# A minibinder against a DUF1990 domain-containing protein

A phenylalanine stands on a helix of the target, a DUF1990 domain-containing protein from Clavibacter, with a tyrosine, an aspartate and a glutamate beside it. The starting design, a 64-residue minibinder, lays its second helix across this patch, while its third helix and loops touch the surrounding surface. All structures and outcomes here are computed predictions rather than measurements, and real binding may differ.

Target sequence: MPEDETPETPTLYDQLFEAAPYYAHRHVVSDPRSAQFERLTEALDVALPGKEVKYATHSFPDAGEPLPDLSGTAFVVTETVIASIEAGQHLEVHVAPLSAIRTITLSSAPGSSFTTNDEWNGRSVTIAVDGMPHPIRFPAGPTSADNAARFAKLYPVLITALGAA

Starting binder sequence: SRYRLKKLSPEEEALVEEFIKRFSEPVLKYLKRKARRVGKEEGFSEEEVERLYRQLVREIASRL

Folding the sequences together gives this model.
Amino acid sequence: MPEDETPETPTLYDQLFEAAPYYAHRHVVSDPRSAQFERLTEALDVALPGKEVKYATHSFPDAGEPLPDLSGTAFVVTETVIASIEAGQHLEVHVAPLSAIRTITLSSAPGSSFTTNDEWNGRSVTIAVDGMPHPIRFPAGPTSADNAARFAKLYPVLITALGAA
Amino acid sequence: SRYRLKKLSPEEEALVEEFIKRFSEPVLKYLKRKARRVGKEEGFSEEEVERLYRQLVREIASRL
């Protein structure tokens, strides 16, 4: 009997959900924000059709009583493009090819940093991408172990893209 | 593996059933996908996947 499909890789929804551990617990049990989150991921699926998501991160807030409407910045990387997403009252998505990466900066300065990963703990990566309004920082907010592990697999791809440009 | 199966008490199973009714459908679908993906990687039986799914529900519920 066929059952629910279990994809070999996490979906965009899964990767955004897992990007921040406390986000997963508060955001998805509050009905208004769960619906907002689902609508966001559906819109992003339209904006990035047929692309396998390799990495996702976001800065969506998970604090406040009541919790605020879903807003913030997200970054999604596929095999071929990087998307920078501003979510809030309006959705705005900037998409650029990986070949538009111009610099990669690894830093241990204050700010959002990976956690729960031997290689990446306390580090962040900022990329300058032609066509983007701002540099893109990985991670955009607090991370989970799954998110950090996915970034560790993404990083060589970013380096290769830089070298090929 | 980071995922070890745990035996839930009858009280914990009742809490799980309560929160399955409270969680949104997208959250429940995500948790089922995660349990099945982990189970495939770990070689879990279908029964063990169901136990992991319920354990994940309980873990989230305990943080609310």

Each step mutates the incumbent, meaning the best design so far, and is judged against it.

## The second helix and the loop before it

Step 1 puts histidine in place of the binder's Leu31, a second-helix residue with no lasting contact to the target. The variant is predicted to engage the target less strongly than the incumbent and is dropped. No reliable bound arrangement emerges, so contacts cannot explain the loss.

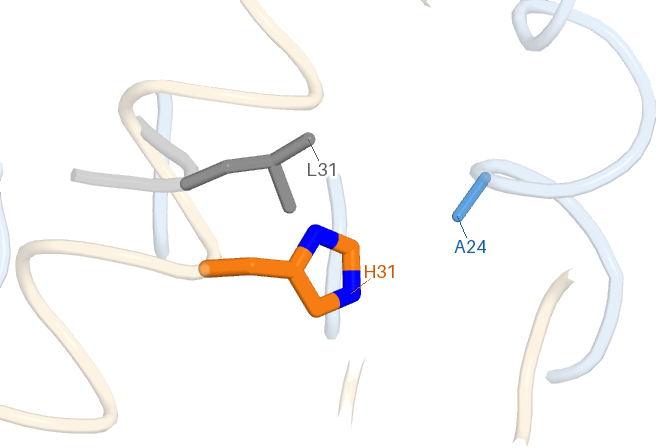
Histidine in place of Leu31 near target Ala24, with the old side chain gray, the new one orange and the target's residues blue. Throughout, dashed lines are the polar contacts of just the one model drawn; the text goes by what most predictions agree on, which may be fewer bonds.

Step 2 tries serine in place of Val27 and lysine in place of Arg36, both on the binder's second helix. The valine rests against target Phe17 and Val28, and the arginine against target Thr6. The variant shows poorer predicted binding, and its position on the target is uncertain. A small hydroxyl side chain probably covers the nonpolar patch poorly, though the lysine may share the blame.

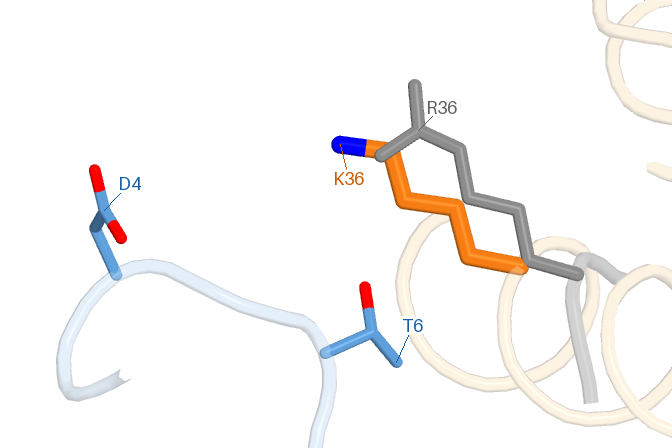
Lysine in place of Arg36, with target Asp4 and Thr6.

Step 3 gives the binder arginine in place of Lys34, valine in place of Ile60 and methionine in place of Arg63. The lysine forms salt bridges with target Glu18 and Asp146, while the other two lean on target His25 from the third helix. After these mutations, the computed affinity is lower. No dependable complex appears. Arginine's broader head may fit the acidic pair less well, but its effect is not isolated.

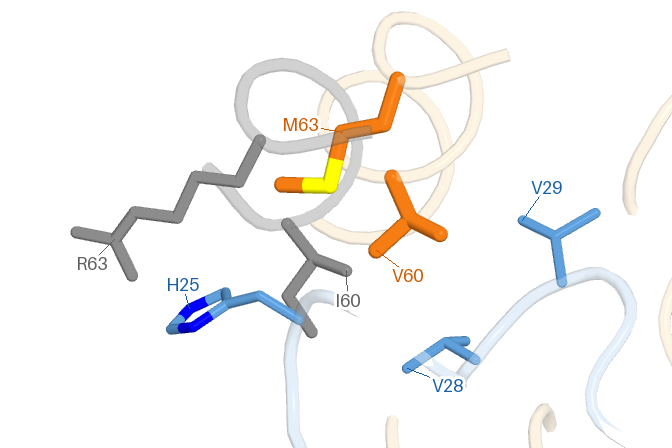
Valine in place of Ile60 and methionine in place of Arg63, with target His25, Val28 and Val29.

Step 4 puts methionine in place of Ser24, a binder loop residue hydrogen bonded to target Ser34. In modelled binding, the variant underperforms the incumbent, and it has no clear placement. Methionine lacks the hydroxyl, and its long, flexible side chain may be awkward just ahead of the helix.

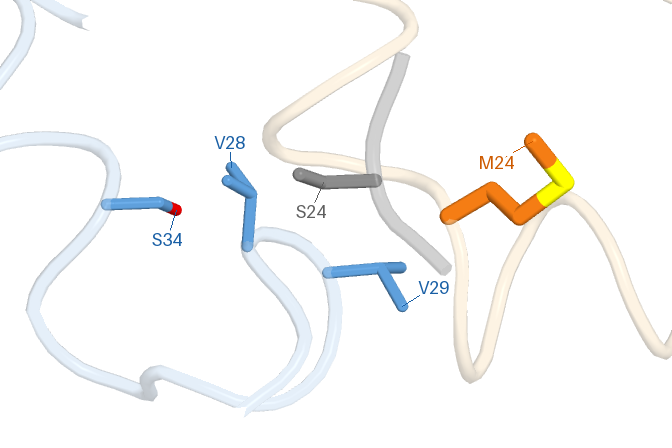
Methionine in place of Ser24, with target Val28, Val29 and Ser34.

Step 5 brings methionine in place of Arg2 and aspartate in place of Tyr30. The binder's arginine pairs with target Asp146, and its tyrosine lies across target Tyr13, Asp14, Phe17 and Glu18, hydrogen bonding to the glutamate. The binder is now expected to bind more loosely, and its docking is unresolved. Plausibly both mutations hurt: one removes a salt bridge, and the other trades a broad ring for a negative charge beside acidic residues.

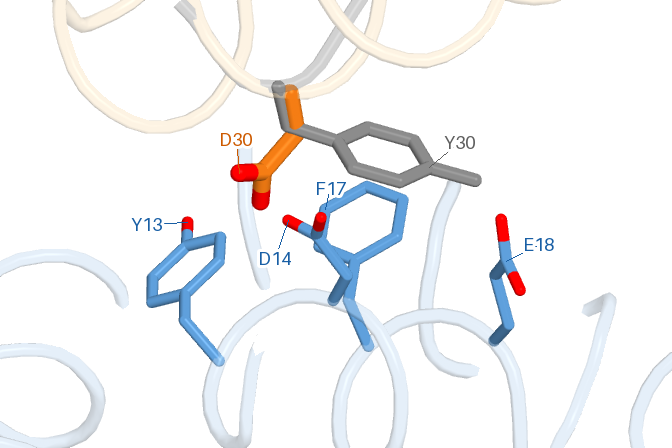
Aspartate in place of Tyr30, overlaid on the earlier design's pose, with target Tyr13, Asp14, Phe17 and Glu18.

## The faces of the second and third helices

Step 6 gives the binder glutamate in place of Val27, lysine in place of Arg33 and serine in place of Ile60. On the target, the valine touches Phe17 and Val28, the arginine touches Pro7 and pairs with Asp14, and the isoleucine meets His25. The variant is predicted to engage less strongly than the incumbent. Its contacts cannot be trusted, but pressing a carboxylate against nonpolar surface is one possible cost.

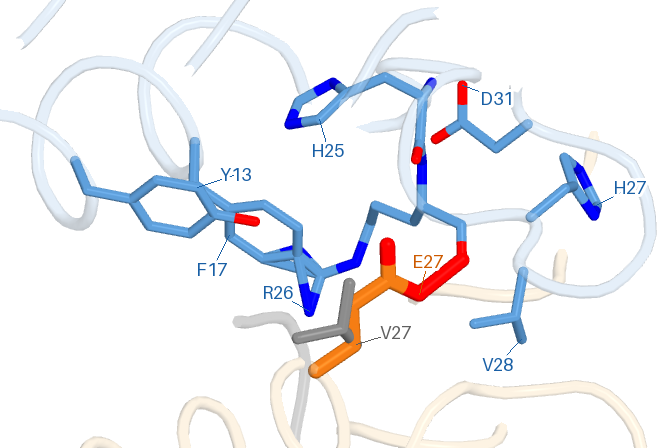
Glutamate in place of Val27, with target residues including Tyr13, Phe17, His25 and Val28.

Step 7 tries valine in place of Ile60 and isoleucine in place of Arg63, binder positions that both touch target His25. The variant shows essentially unchanged predicted binding, so the incumbent stays. The valine keeps the histidine contact, and the new isoleucine settles against target Tyr22. This stretch of the third helix seems to accept branched nonpolar residues, which casts some suspicion on the mutation at binder position 34 in step 3.

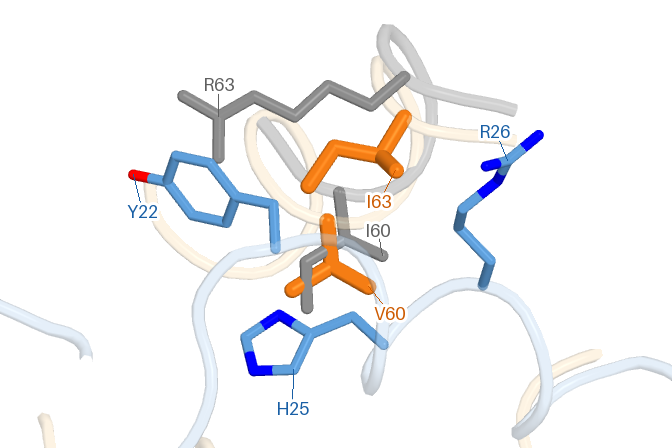
Isoleucine in place of Arg63 and valine in place of Ile60, with target Tyr22, His25 and Arg26.

Step 8 puts arginine in place of the binder's Tyr30 and lysine in place of its Ile60. The tyrosine covers the patch around target Phe17, and the isoleucine adjoins target His25. After the mutations, the modelled affinity is lower, with no settled binding geometry. Although arginine could complement the nearby acids, it may be a poor substitute for aromatic packing. The lysine could also contribute.

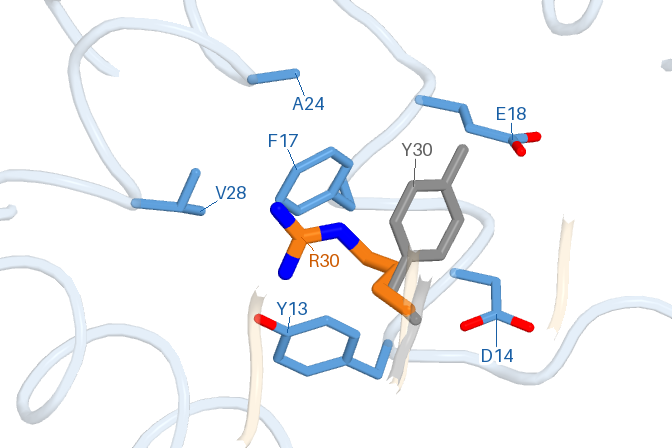
Arginine in place of Tyr30, overlaid on the earlier design's pose, with target residues including Tyr13, Asp14, Phe17 and Glu18.

Step 9 gives the binder alanine in place of Val27, methionine in place of Arg37 and tryptophan in place of Ile60. On the target, the valine meets Phe17 and Val28, and the isoleucine meets His25. The arginine touches target Pro10 and pairs with Asp14, though it sits near the target's positive Arg150. The variant's predicted binding underperforms the incumbent's, and its placement is doubtful. Reduced packing, a missing salt bridge and a bulky indole are all candidate causes.

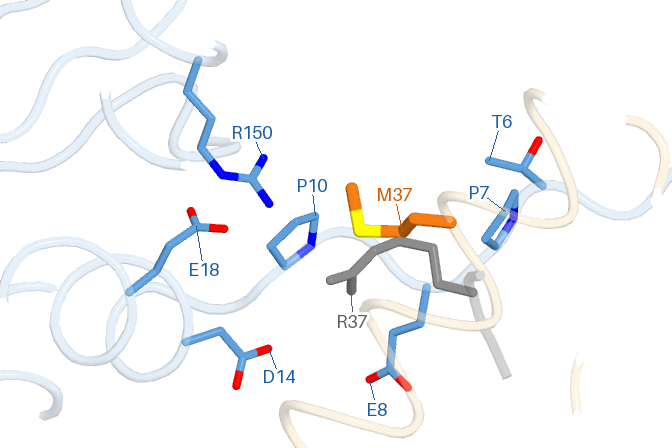
Methionine in place of Arg37, with target residues including Pro7, Pro10, Asp14 and Arg150.

## The entry to the second helix and the central patch

Step 10 puts proline in place of the binder's Ser24, the loop residue that hydrogen bonds to target Ser34. The binder is expected to bind far more tightly, and this variant becomes the incumbent. The proline nestles against target Val29 and Ser34. Binder Val27 shifts from target Val28 to Val29, and binder Arg63 gains contact with target Tyr23. Since methionine fared worse here, nonpolar character alone seems insufficient; the compact ring probably both fits the surface and stiffens the loop.

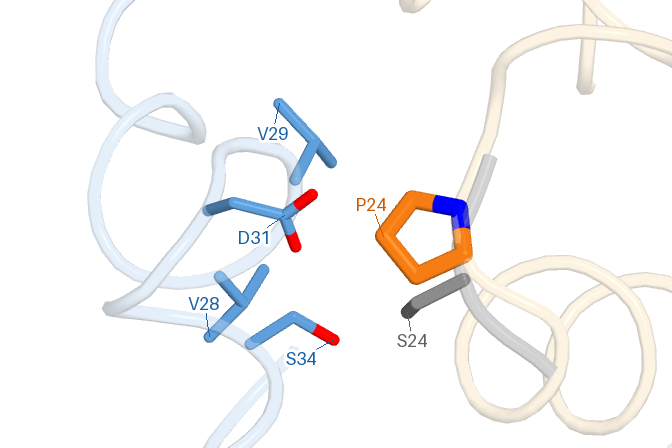
Proline in place of Ser24, with target Val28, Val29, Asp31 and Ser34.

Step 11 gives the binder arginine in place of Tyr30, tyrosine in place of Glu59 and methionine in place of Arg63. The original tyrosine spans the target's Phe17 patch, the glutamate grazes target Tyr22, and the original arginine rests on target Tyr23. The variant is predicted to engage far less strongly than the incumbent and cannot be placed reliably. As in step 8, losing the central ring is a likely cause, though again it is not tested alone.

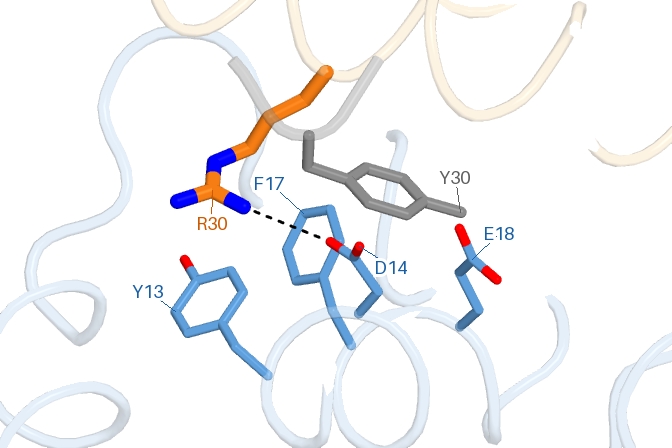
Arginine in place of Tyr30, with target Tyr13, Asp14, Phe17 and Glu18.

Step 12 tries serine in place of Pro26 and alanine in place of Arg63. The proline, early in the binder's second helix, touches target Tyr13 and Glu38, while the arginine touches target Tyr23. The variant shows better predicted binding, and both mutations are carried forward. The serine keeps the proline's contacts and adds hydrogen bonds to the same partners, whereas the alanine only brushes target Tyr22 and Tyr23. The new bonds are an appealing explanation, but the credit cannot be divided.

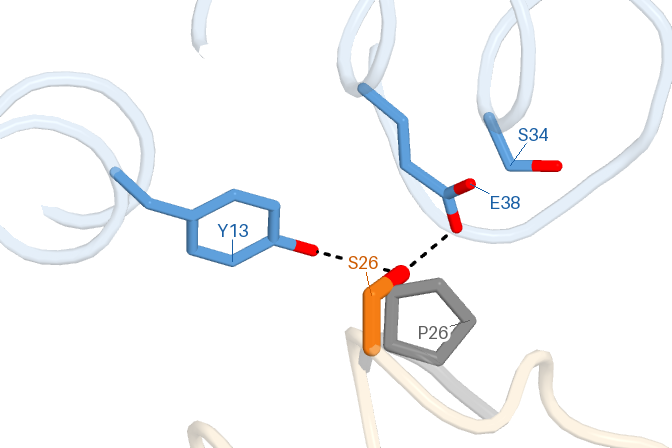
Serine in place of Pro26, with target Tyr13, Ser34 and Glu38.

Step 13 puts leucine in place of Phe23 and alanine in place of Lys34. The binder's loop phenylalanine skims target Val29, and its lysine bridges target Glu18 and Asp146. After these mutations, the computed affinity is far lower, and no convincing complex forms. Alanine can pair with neither acid, which probably matters, although the loop mutation may add to the loss.

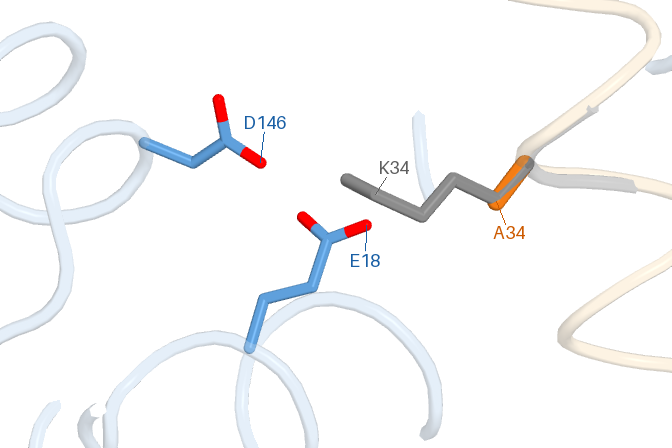
Alanine in place of Lys34, overlaid on the earlier design's pose, with target Glu18 and Asp146.

Step 14 gives the binder proline in place of Ser26 and isoleucine in place of Tyr30. The serine hydrogen bonds to target Tyr13 and Glu38, and the tyrosine to target Glu18 while covering the central patch. In modelled binding, the variant underperforms the incumbent by a wide margin, with no trustworthy placement. Neither new side chain can make those bonds. Because earlier incumbents dock with this proline, the missing tyrosine is the stronger suspect.

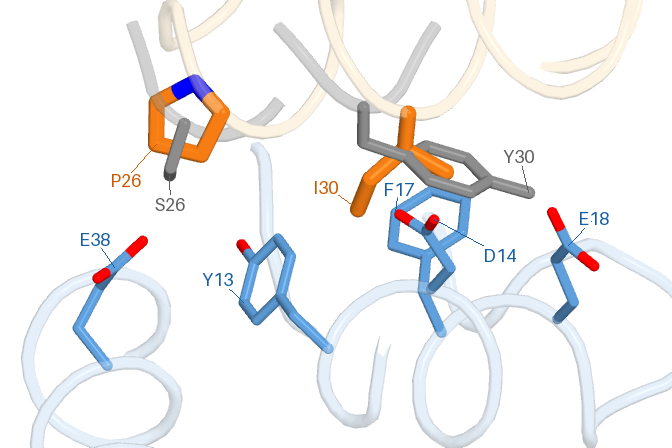
Isoleucine in place of Tyr30 and proline in place of Ser26, with target Tyr13, Asp14, Phe17, Glu18 and Glu38.

## Around the target's Tyr22 and N-terminal loop

Step 15 gives the binder histidine in place of Leu31, arginine in place of Tyr53 and leucine in place of Ile60. Neither Leu31 nor the third helix's Tyr53 touches the target consistently, while the isoleucine lies against target Phe17 and His25. The binder is expected to bind more tightly, and all three mutations enter the incumbent.

The histidine now contacts target Phe17 and Tyr22, hydrogen bonding to the latter. Binder Leu60 and Ala63 also gather against that tyrosine, Arg53 finds no regular partner, and binder Lys34 ends up near the like charge of target Arg150. The same histidine fared worse alone in step 1, so its value appears to depend on context, perhaps the new leucine or the mutations adopted in between.

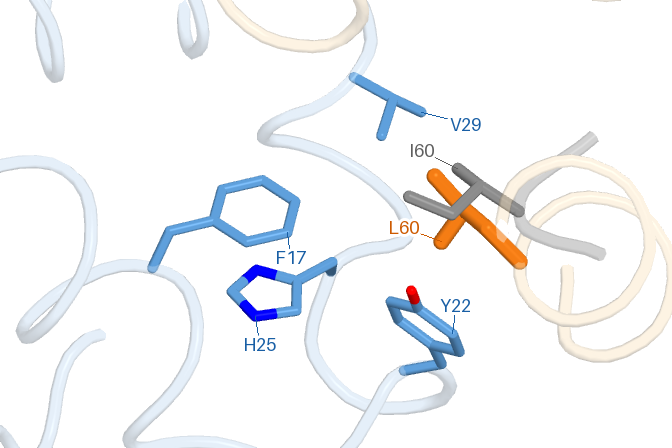
Leucine in place of Ile60, with target Phe17, Tyr22, His25 and Val29.

Step 16 brings leucine in place of Arg36, methionine in place of Arg37 and alanine in place of Leu60. Binder Arg36 touches target Thr6, and binder Leu60 touches target Tyr22. Binder Arg37 hydrogen bonds to the target's Pro7 backbone, rests on its Pro10 and pairs with its Asp14. The variant is predicted to engage far less strongly than the incumbent, and its bound geometry is unclear. It probably gives up both attraction to an acidic region and nonpolar packing on the tyrosine.

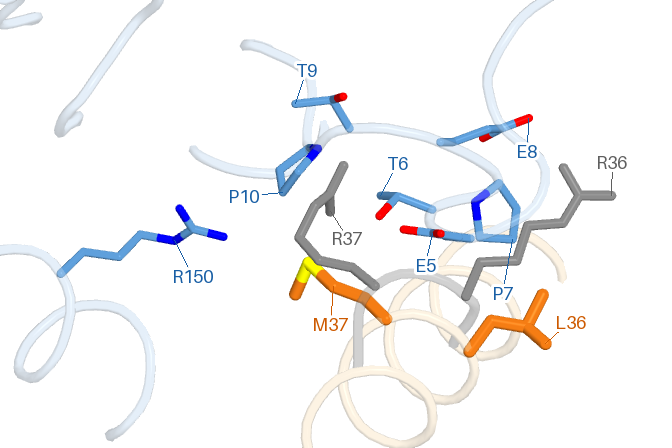
Methionine in place of Arg37 and leucine in place of Arg36, with target Glu5 through Pro10 and Arg150.

Step 17 puts isoleucine in place of the binder's Leu60, which sits against target Tyr22. The variant shows poorer predicted binding and is set aside. The isoleucine reaches target Phe17, Tyr22 and His25, but binder Val27 and His31 both lose touch with Phe17, and His31 loses its hydrogen bond to Tyr22. Branching closer to the backbone may disturb these neighbours. This single mutation isolates a preference for leucine in this setting, even though isoleucine itself touches more of the target.

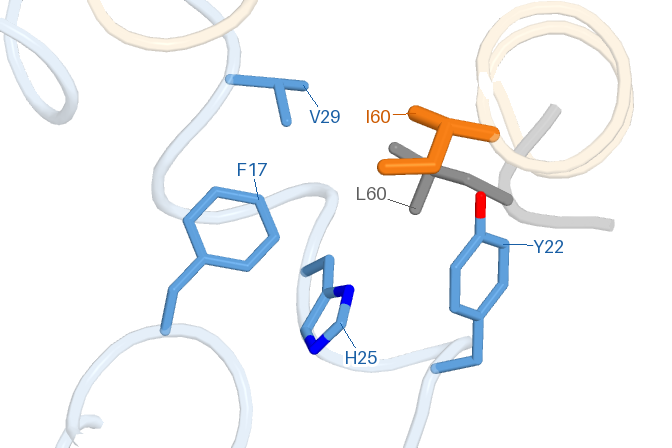
Isoleucine in place of Leu60, with target Phe17, Tyr22, His25 and Val29.

## The whole interface

The best design is the incumbent from step 15, which differs from the start by Pro24, Ser26, His31, Arg53, Leu60 and Ala63. Its predicted binding is far better than the starting design's, and its interface is modelled with confidence.

Final binder sequence: SRYRLKKLSPEEEALVEEFIKRFPESVLKYHKRKARRVGKEEGFSEEEVERLRRQLVRELASAL

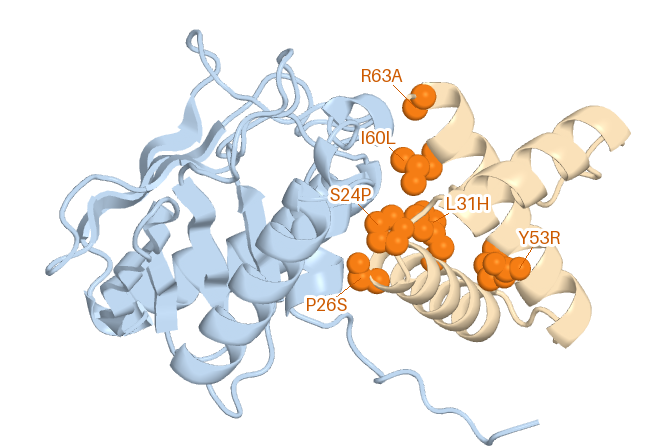
The final complex, with the target pale blue, the binder pale orange and side chains that differ from the start as orange spheres.

The predictions favor a binder helix with tyrosine at position 30, covering target Tyr13, Asp14, Phe17 and Glu18, and valine at 27 against target Phe17 and Val29. Basic binder residues meet the surrounding target acids: Arg33 and Arg37 pair with Asp14, Lys34 with Glu18 and Asp146, Arg2 with Asp146, and Lys40 with Asp4. Support for these choices comes from modelled contacts and combined mutations only.

Single mutations support proline at binder position 24, against target Val29 and Ser34, and leucine at 60, against target Tyr22. The predictions also favor a small hydrogen-bonding residue at binder position 26, facing target Tyr13 and Glu38, and histidine at 31 in the company of Leu60. Position 63 tolerates a side chain as small as alanine. They argue against replacing the binder's central tyrosine, shrinking Val27 or making it polar, stripping charge from the second helix, or putting a long, flexible side chain at position 24.